Minibinder variants against a DUF473 domain-containing protein

The starting design was a 64-residue, three-helix minibinder that lay with its first helix across the target, a DUF473 domain-containing protein from Thermococci.

Target sequence: MELPLLSGITRRTLDSILRNPYRTIEIRSARNYLVLERVHEGDLIFLTYESLEDVTKGTEGIIAKVVRIERTHQRIPWEESDEREMSICRVQLRLVGLGRIIEIHEREGVTMVKVREMTHHEISMG

Starting design: NPPLTDKEFFRLIMFTLELIQNMKDPGLKAELLAQVDEVKDYGTSDDMREFHRKVGEISDAELQ

In silico complex, binder last:
């Protein structure tokens, strides 16, 4: 299956999604916001803790369905500089499963990944 | 058995949590989630391997 990639998602956030399958997260990264810009409720996405630069074939992560998505645009004071404009996306996710990247490509400036679903029997200790 | 790297340990955590979430018994799920926390905080690499194996067996049995 081919999915938009959200990279650099913290391990704590992934742990939270895995414990609470209807978890809402906030996406503040400009890169991940752009990924979500064309995503709709009902779509699948792929989340990994790896930074985009470190994502490769074999990278593992969470496959999630977007249950609800809400976008806001804020001006945020910056302590030693001008105000920054921030786009924030709140995404409620339902856990679908775990997957591994088998292909990576770019579509209209967004990183897309082809993923294969994984089961606990596929975990290698060596 | 060799020690798990941080990534390997978290990988086992992810798979273990996914198995627990797919279980139907809420009391069993709550108990196993508490055990995940115990293994994360105090477990060796071998404790993590054994816990993942145990949870996998429980999950397989529930599907029967």
């Amino acid at each position: 299956m081919e999915l938009p990639l959200l990279s650099g998602i913290t391990r704590r956030t992934l742990d939270s999604i895995l414990r609470n399958p209807y978890r809402t997260i906030e996406i503040r990264s400009a890169r991940n916001y752009l990924v979500l810009e064309r995503v709709h409720e009902g779509d699948l996405i792929f989340l990994t803790y790896e930074s985009l630069e470190d994502v490769t074939k074999g990278t593992e992560g969470i496959i999630a369905k977007v249950v609800r998505i809400e976008r806001t645009h804020q001006r945020i004071p910056w302590e030693e500089s001008d105000e920054r404009e921030m786009s924030i996306c709140r995404v409620q996710l339902r856990l679908v499963g775990l997957g591994r990247i088998i292909e990576i490509h770019e579509r209209e400036g967004v990183t897309m990944v082809k993923v294969r679903e994984m089961t606990h029997h596929e975990i290698s200790m060596g | 058995n060799p020690p798990l790297t941080d990534k390997e340990f978290f990988r086992l955590i992810m798979f273990t949590l996914e198995l627990i979430q797919n279980m139907k018994d809420p009391g069993l799920k709550a108990e196993l989630l508490a055990q995940v926390d115990e293994v994360k905080d105090y477990g060796t690499s071998d404790d993590m391997r054994e816990f993942h194996r145990k949870v996998g067996e429980i999950s397989d049995a529930e599907l029967q």

On binder helix 1, K7 paired with target E50 and R11 with target E60. Binder F10, M14 and L17 covered a patch around target L14, L18 and Y49, while binder L12, F15 and L19 lay against the target's C-terminal region. From helix 2, D37 and K40 formed salt bridges with target R19 and D15, respectively. From helix 3, H52 rested on target H120 and I123.

All structures and binding effects here were computed, and none was measured. Each variant was made from, and compared with, the best design up to that point, called the reference.

1. For the L33F variant, predicted affinity rose relative to the starting design. L33, on binder helix 2, had only grazed target R19, whereas F33 packed against it. The larger, flat ring probably offered the long arginine side chain a surface that leucine could not. L33F was carried forward.

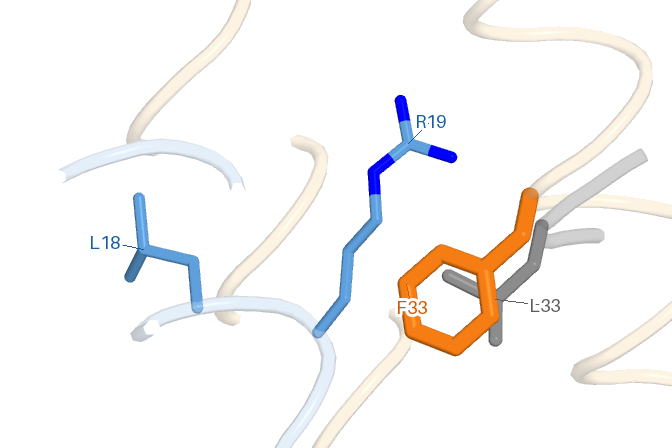
L33F beside target L18 and R19, with the old side chain in gray, the new one in orange and target residues in blue. Each close-up shows one of several predicted models, with close polar atoms joined by dashes; the text goes by what most predictions agree on, which may be fewer bonds.

2. When the binder took on D37E, its modelled engagement with the target was impaired. This helix 2 residue kept its salt bridge with target R19 and added packing there, but the longer side chain brought its negative charge near target D15. Repulsion may have outweighed the extra contact. D37 was retained.

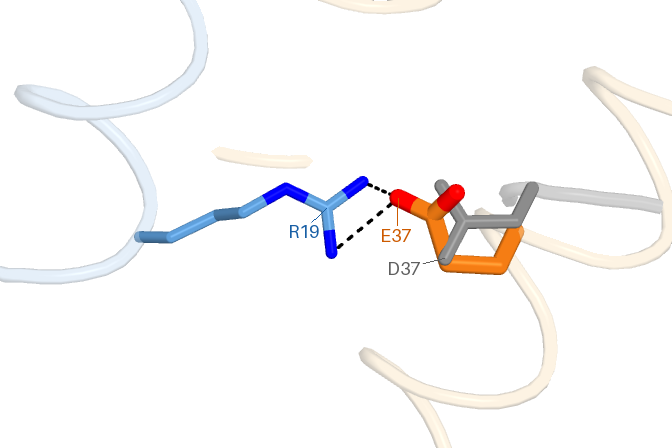
D37E beside target R19.

3. S59A appeared inconsequential for predicted binding. Neither serine nor alanine made a lasting target contact from this helix 3 position, so removing the hydroxyl presumably cost the interface little. The reference was unchanged.

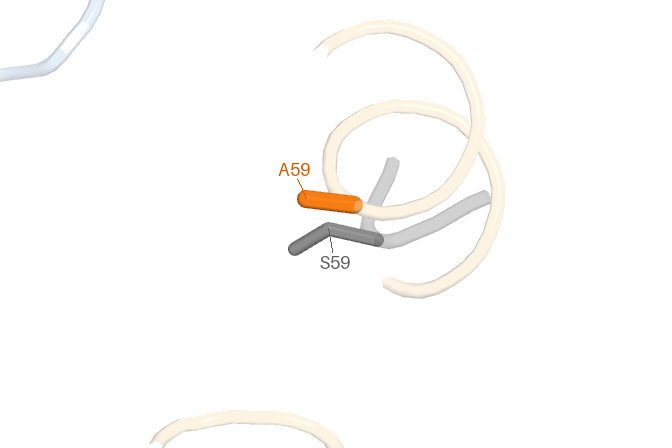
S59A, with no target residue near enough to draw.

4. For the F15R variant, computed affinity rose sharply. In the middle of helix 1, F15 had lain against target L98, M118, T119, H120 and I123. R15 kept the I123 contact, formed a salt bridge with target E60 and hydrogen-bonded to the backbone of target E122 and M125, although it also approached the like charge of target R100. The site seemed to favor a donor able to satisfy its carboxylate and backbone oxygens. Elsewhere, binder R11 lost both its bridge to target E60 and its closeness to R100, binder K7 gained a bridge to target D54, and binder L19 moved from target H120 to I123. F15R joined L33F in the reference.

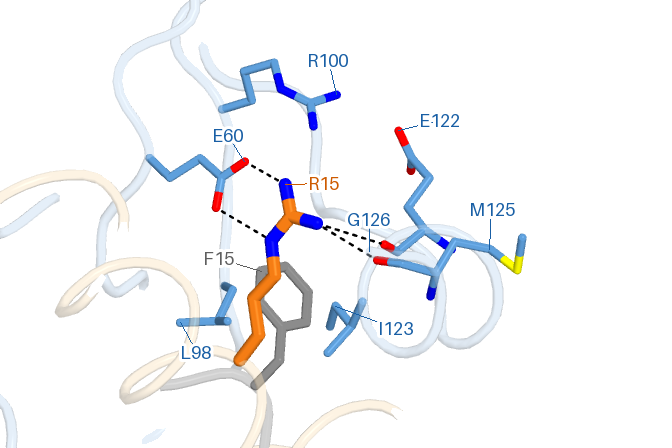
F15R among target E60, L98, R100, E122, I123 and M125.

5. With L17F, predicted engagement was severely impaired. L17 on helix 1 had fitted against target D15, L18 and R19, and the variant could not be placed reliably on the target. The ring may have been too bulky for that space, though there were no dependable new contacts to confirm this. L17 stayed.

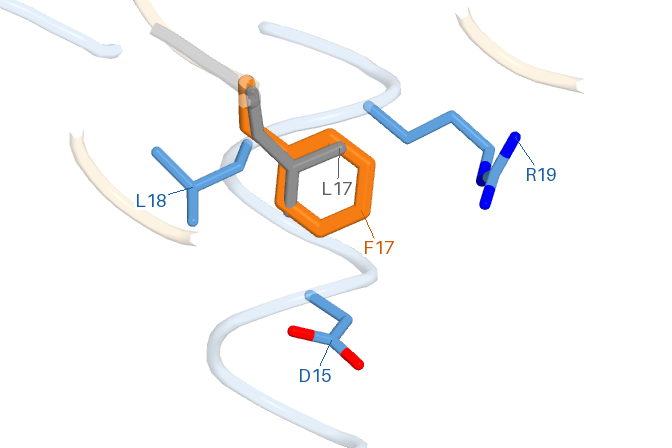
L17F beside target D15, L18 and R19.

6. D60A made little difference to modelled binding. D60 on binder helix 3 had hydrogen-bonded to target H120, which alanine only brushed, and binder L19 lost its packing against target S124. These contacts apparently contributed little. The mutation was not kept.

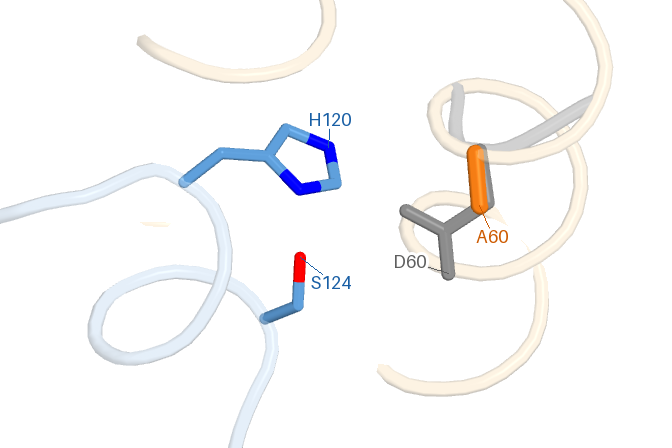
D60A near target H120 and S124.

7. For the F33R variant, predicted affinity fell far below that of the reference. The helix 2 ring that had rested on target R19 was gone, and no trustworthy bound arrangement emerged. Setting a positive charge beside that arginine plausibly replaced packing with repulsion. F33 was retained.

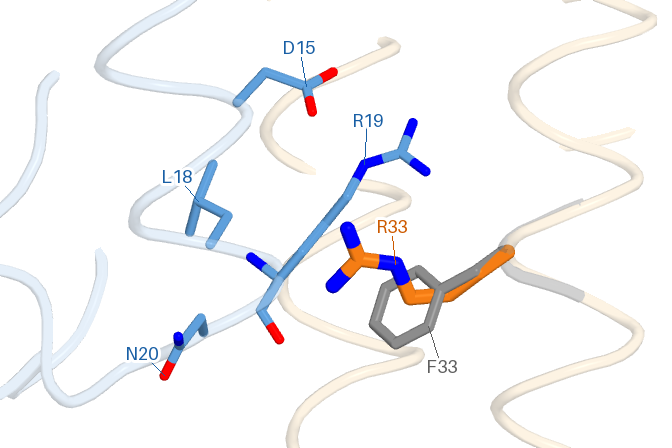
F33R overlaid on the reference pose, with target D15, L18, R19 and N20.

8. When the binder took on H52L, its computed engagement was preserved. In the reference, H52 on helix 3 hydrogen-bonded to the backbone of target I123 and lay against S124 and M125. Leucine only skimmed target I123, S124 and G126, while binder L19 regained contact with target H120. The histidine's contacts thus seemed dispensable or easily offset. The reference stood.

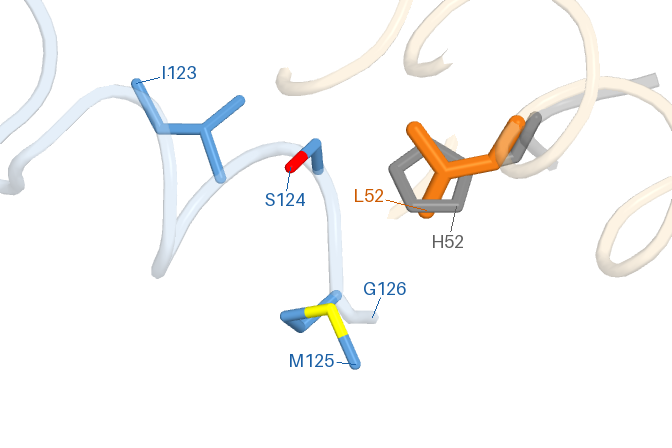
H52L beside target I123, S124, M125 and G126.

9. K7W appeared highly detrimental to predicted binding. Near the start of helix 1, tryptophan kept the lysine's packing and backbone hydrogen bond with target Y49 but lost the salt bridges to target E50 and D54. This acidic patch probably called for a positive charge, which extra aromatic surface could not replace. K7 stayed.

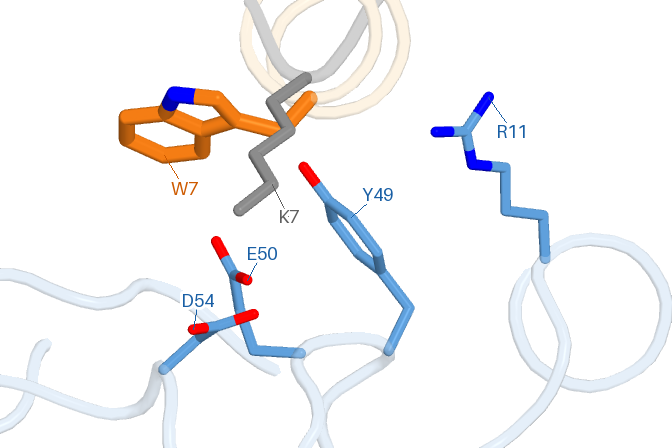
K7W among target R11, Y49, E50 and D54.

10. For the K40Y variant, modelled affinity fell. K40 on helix 2 had formed a salt bridge with target D15, despite lying near the positive target R19. Tyrosine made only glancing contact with D15. The lost charge pair likely mattered more than the relief from repulsion or a new contact between binder R15 and target G126. K40 was retained.

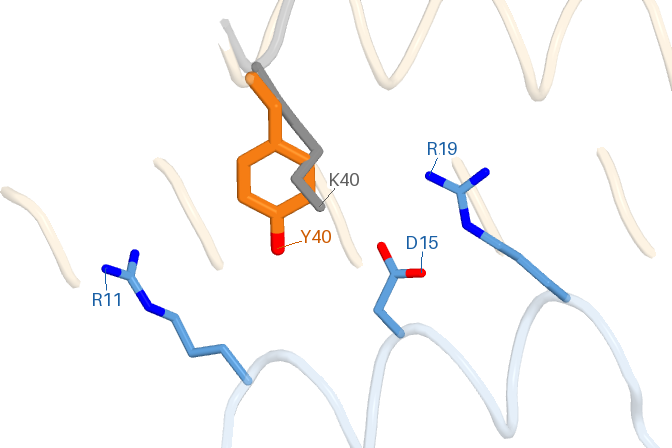
K40Y near target R11, D15 and R19.

11. With F33K, expected engagement was greatly impaired. As with arginine at this helix 2 position, the ring's packing against target R19 was removed and the binder's placement became uncertain. Both results suggested that a positive side chain was poorly suited to facing that arginine. F33 again stayed.

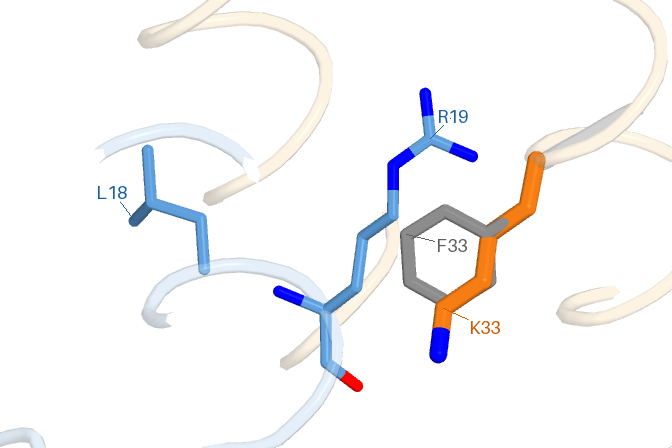
F33K overlaid on the reference pose, with target L18 and R19.

12. L19H appeared strongly detrimental to computed binding. On helix 1, histidine kept the leucine's packing against target I123 and S124 and added hydrogen bonds to S124, so its own contacts did not explain the result. However, binder R15 lost its hydrogen bond to the backbone of target E122, and binder Q21 lost those to the backbone of target L18 and R19. Accommodating the ring may have shifted the helix. The mutation was dropped.

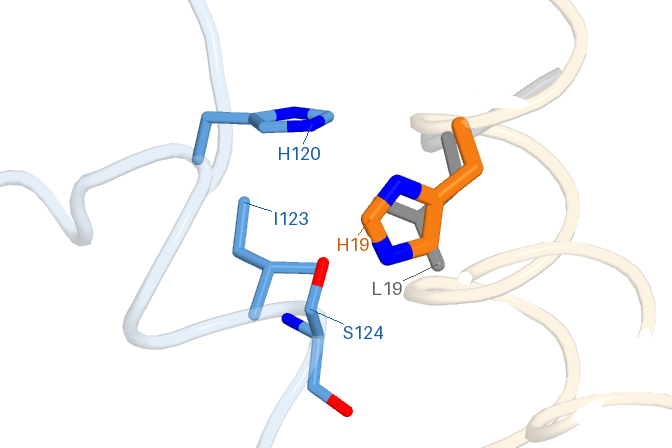
L19H beside target H120, I123 and S124.

13. For the variant combining T16S, E31R and F51L, predicted affinity stayed level. These positions, on helices 1, 2 and 3 respectively, had no persistent target contact before or after, which probably explained the tolerance. Binder E18 gained packing against target L18, and binder K7 lost its bridge to target D54. None of the mutations was carried forward.

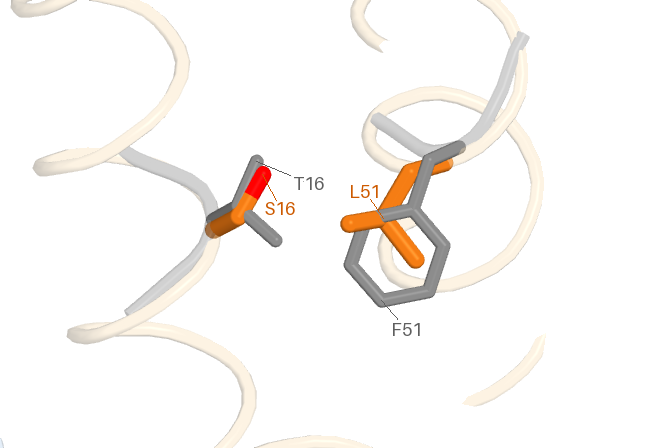
T16S and F51L, with no target residue near enough to draw.

14. When the binder took on R11D, its modelled engagement was badly impaired. Binder R11 on helix 1 had lain against target E60, and the aspartate variant had no reliable bound position. A carboxylate facing that glutamate would be expected to repel it, and might also have disturbed its pairing with binder R15. The reference was unchanged.

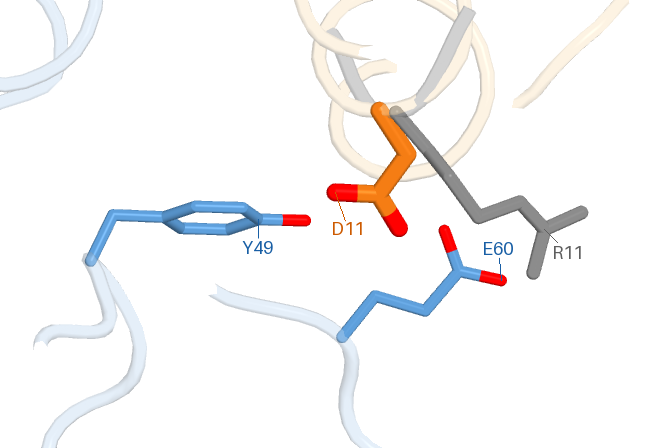
R11D overlaid on the reference pose, with target Y49 and E60.

15. Together, K7I, F10M and H52R appeared very detrimental to predicted binding. On helix 1, K7 had paired with target E50 and D54, and F10 had nestled among target R11, L14 and Y49. On helix 3, H52 had met the target's C-terminal end. The new complex was too uncertain to read contacts from. Losing the lysine's charge would fit the K7W result, but no single mutation could be blamed. None was kept.

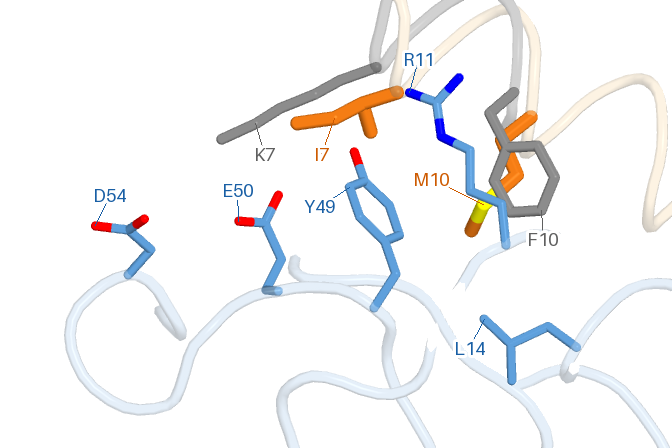
K7I and F10M among target R11, L14, Y49, E50 and D54.

16. For the H52F variant, computed affinity held steady. Phenylalanine gave up the hydrogen bond to the backbone of target I123 but packed along target S124, M125 and G126. Taken with H52L, this suggested that the helix 3 position tolerated nonpolar side chains of different shapes. H52 remained in the reference.

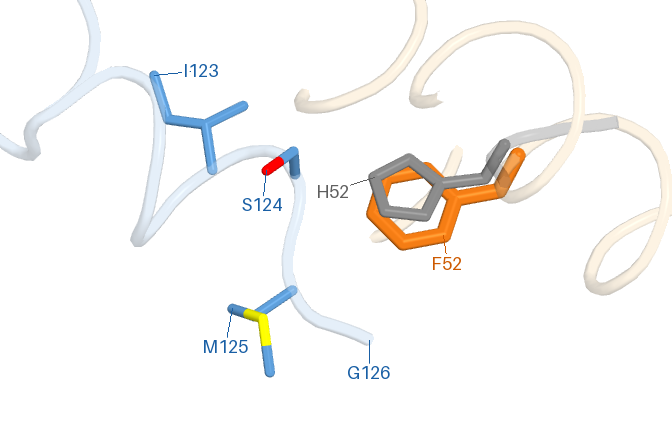
H52F beside target I123, S124, M125 and G126.

17. With R15H, E18Q and D60S, predicted engagement was enhanced. On helix 1, H15 hydrogen-bonded to target E60 and packed against target I123 and G126, giving up the arginine's salt bridge and backbone bonds along with its closeness to target R100. Binder R11 recovered its bridge to target E60, again near R100. Q18 kept the contact with target L98 and added target L18, while S60 on helix 3 lost the hydrogen bond to target H120. Binder K7 lost its packing against target E50 and its bridge to D54. Sharing target E60 between binder R11 and H15 may have helped, as may the broader packing of Q18, but no variant separated these effects. All three mutations were carried forward.

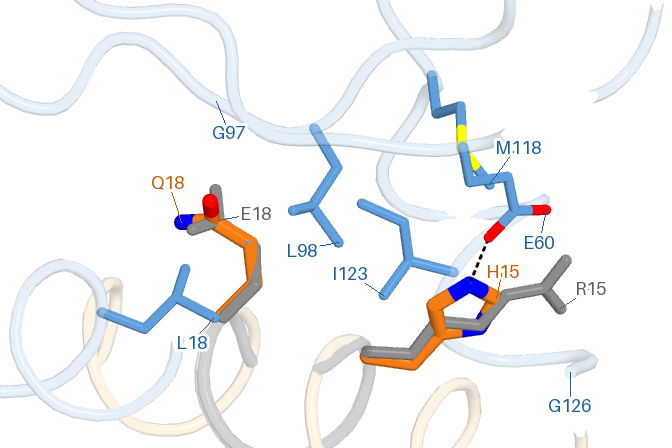
R15H and E18Q among target L18, E60, L98, I123 and G126.

18. L19N appeared neutral for modelled binding. This helix 1 residue traded packing against target I123 and S124 for a hydrogen bond to S124. Binder H15 gained a bond to the backbone of target I123, and binder S59 came to rest on target H120. Asparagine, close to leucine in size, may have fitted more easily than histidine had, although the two were tried in different references. L19 stayed.

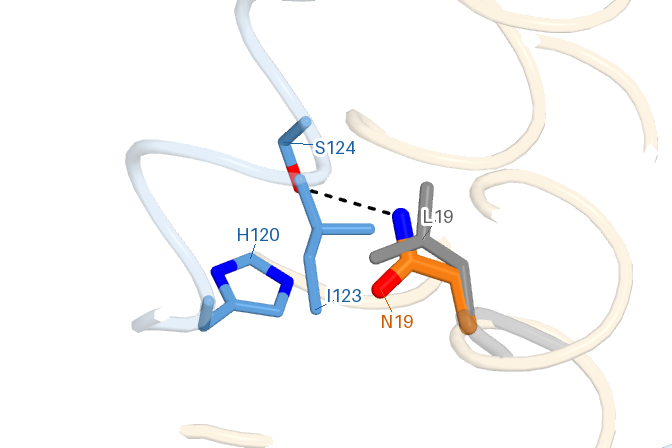
L19N beside target H120, I123 and S124.

19. For the L17K variant, predicted affinity fell. On helix 1, lysine still lay against target D15 and L18 and formed a salt bridge with D15, but it lost the leucine's contact with target R19. Binder D37 came near the like charge of target D15, and binder Q18 shifted from target L18 to G97. As with L17F, the leucine's fit seemed hard to replace, even with a new charge pair. The mutation was not kept.

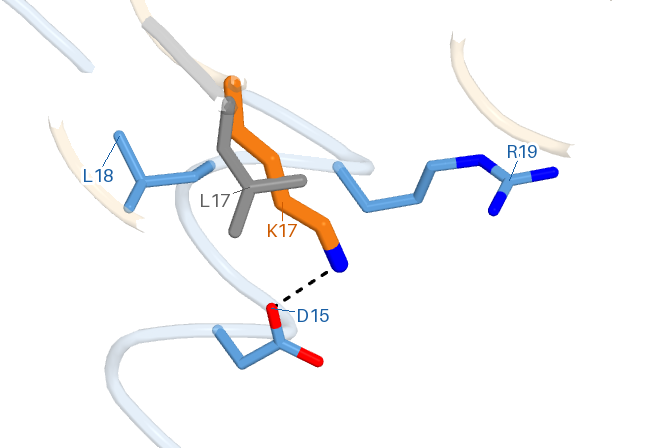
L17K beside target D15, L18 and R19.

The best design overall was variant 17, which differed from the start by F15H, E18Q, L33F and D60S. It was predicted to bind far better than the starting design, and its interface was modelled with confidence.

Final design: NPPLTDKEFFRLIMHTLQLIQNMKDPGLKAELFAQVDEVKDYGTSDDMREFHRKVGEISSAELQ

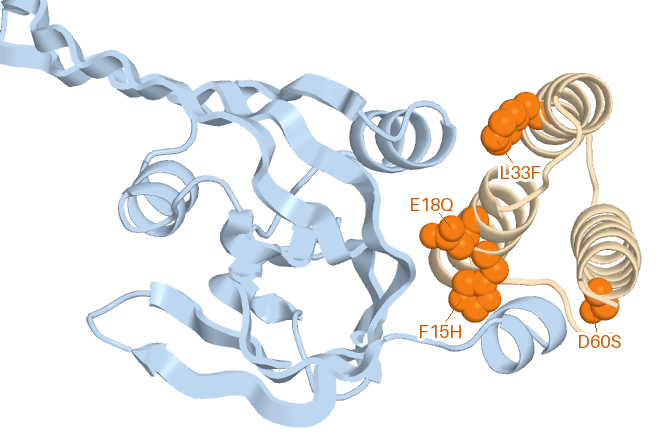
The final complex, with the target in pale blue, the binder in pale orange and the side chains changed by F15H, E18Q, L33F and D60S as orange spheres.

The predictions favored an interface carried by binder helix 1, with a positive side chain at position 7 for target E50, arginine at 11 for target E60, and a hydrogen-bond donor at 15 for that same glutamate. Arginine served at 15, and histidine did better in the company of Q18 and S60. Leucine was preferred at 17, against target D15, L18 and R19. Binder F10, M14 and Q21 also lined the interface but were never varied alone. On helix 2, the predictions favored an aromatic ring at 33 and the shorter aspartate at 37, both for target R19, and lysine at 40 for target D15. Helix 3 positions 52, 59 and 60 tolerated the single mutations tried.

The changes to avoid in the binder, by the same predictions, were a positive charge at 33, a negative charge at 11, loss of the lysine at 7 or 40, a longer acid at 37, an aromatic or positive side chain at 17, and histidine at 19.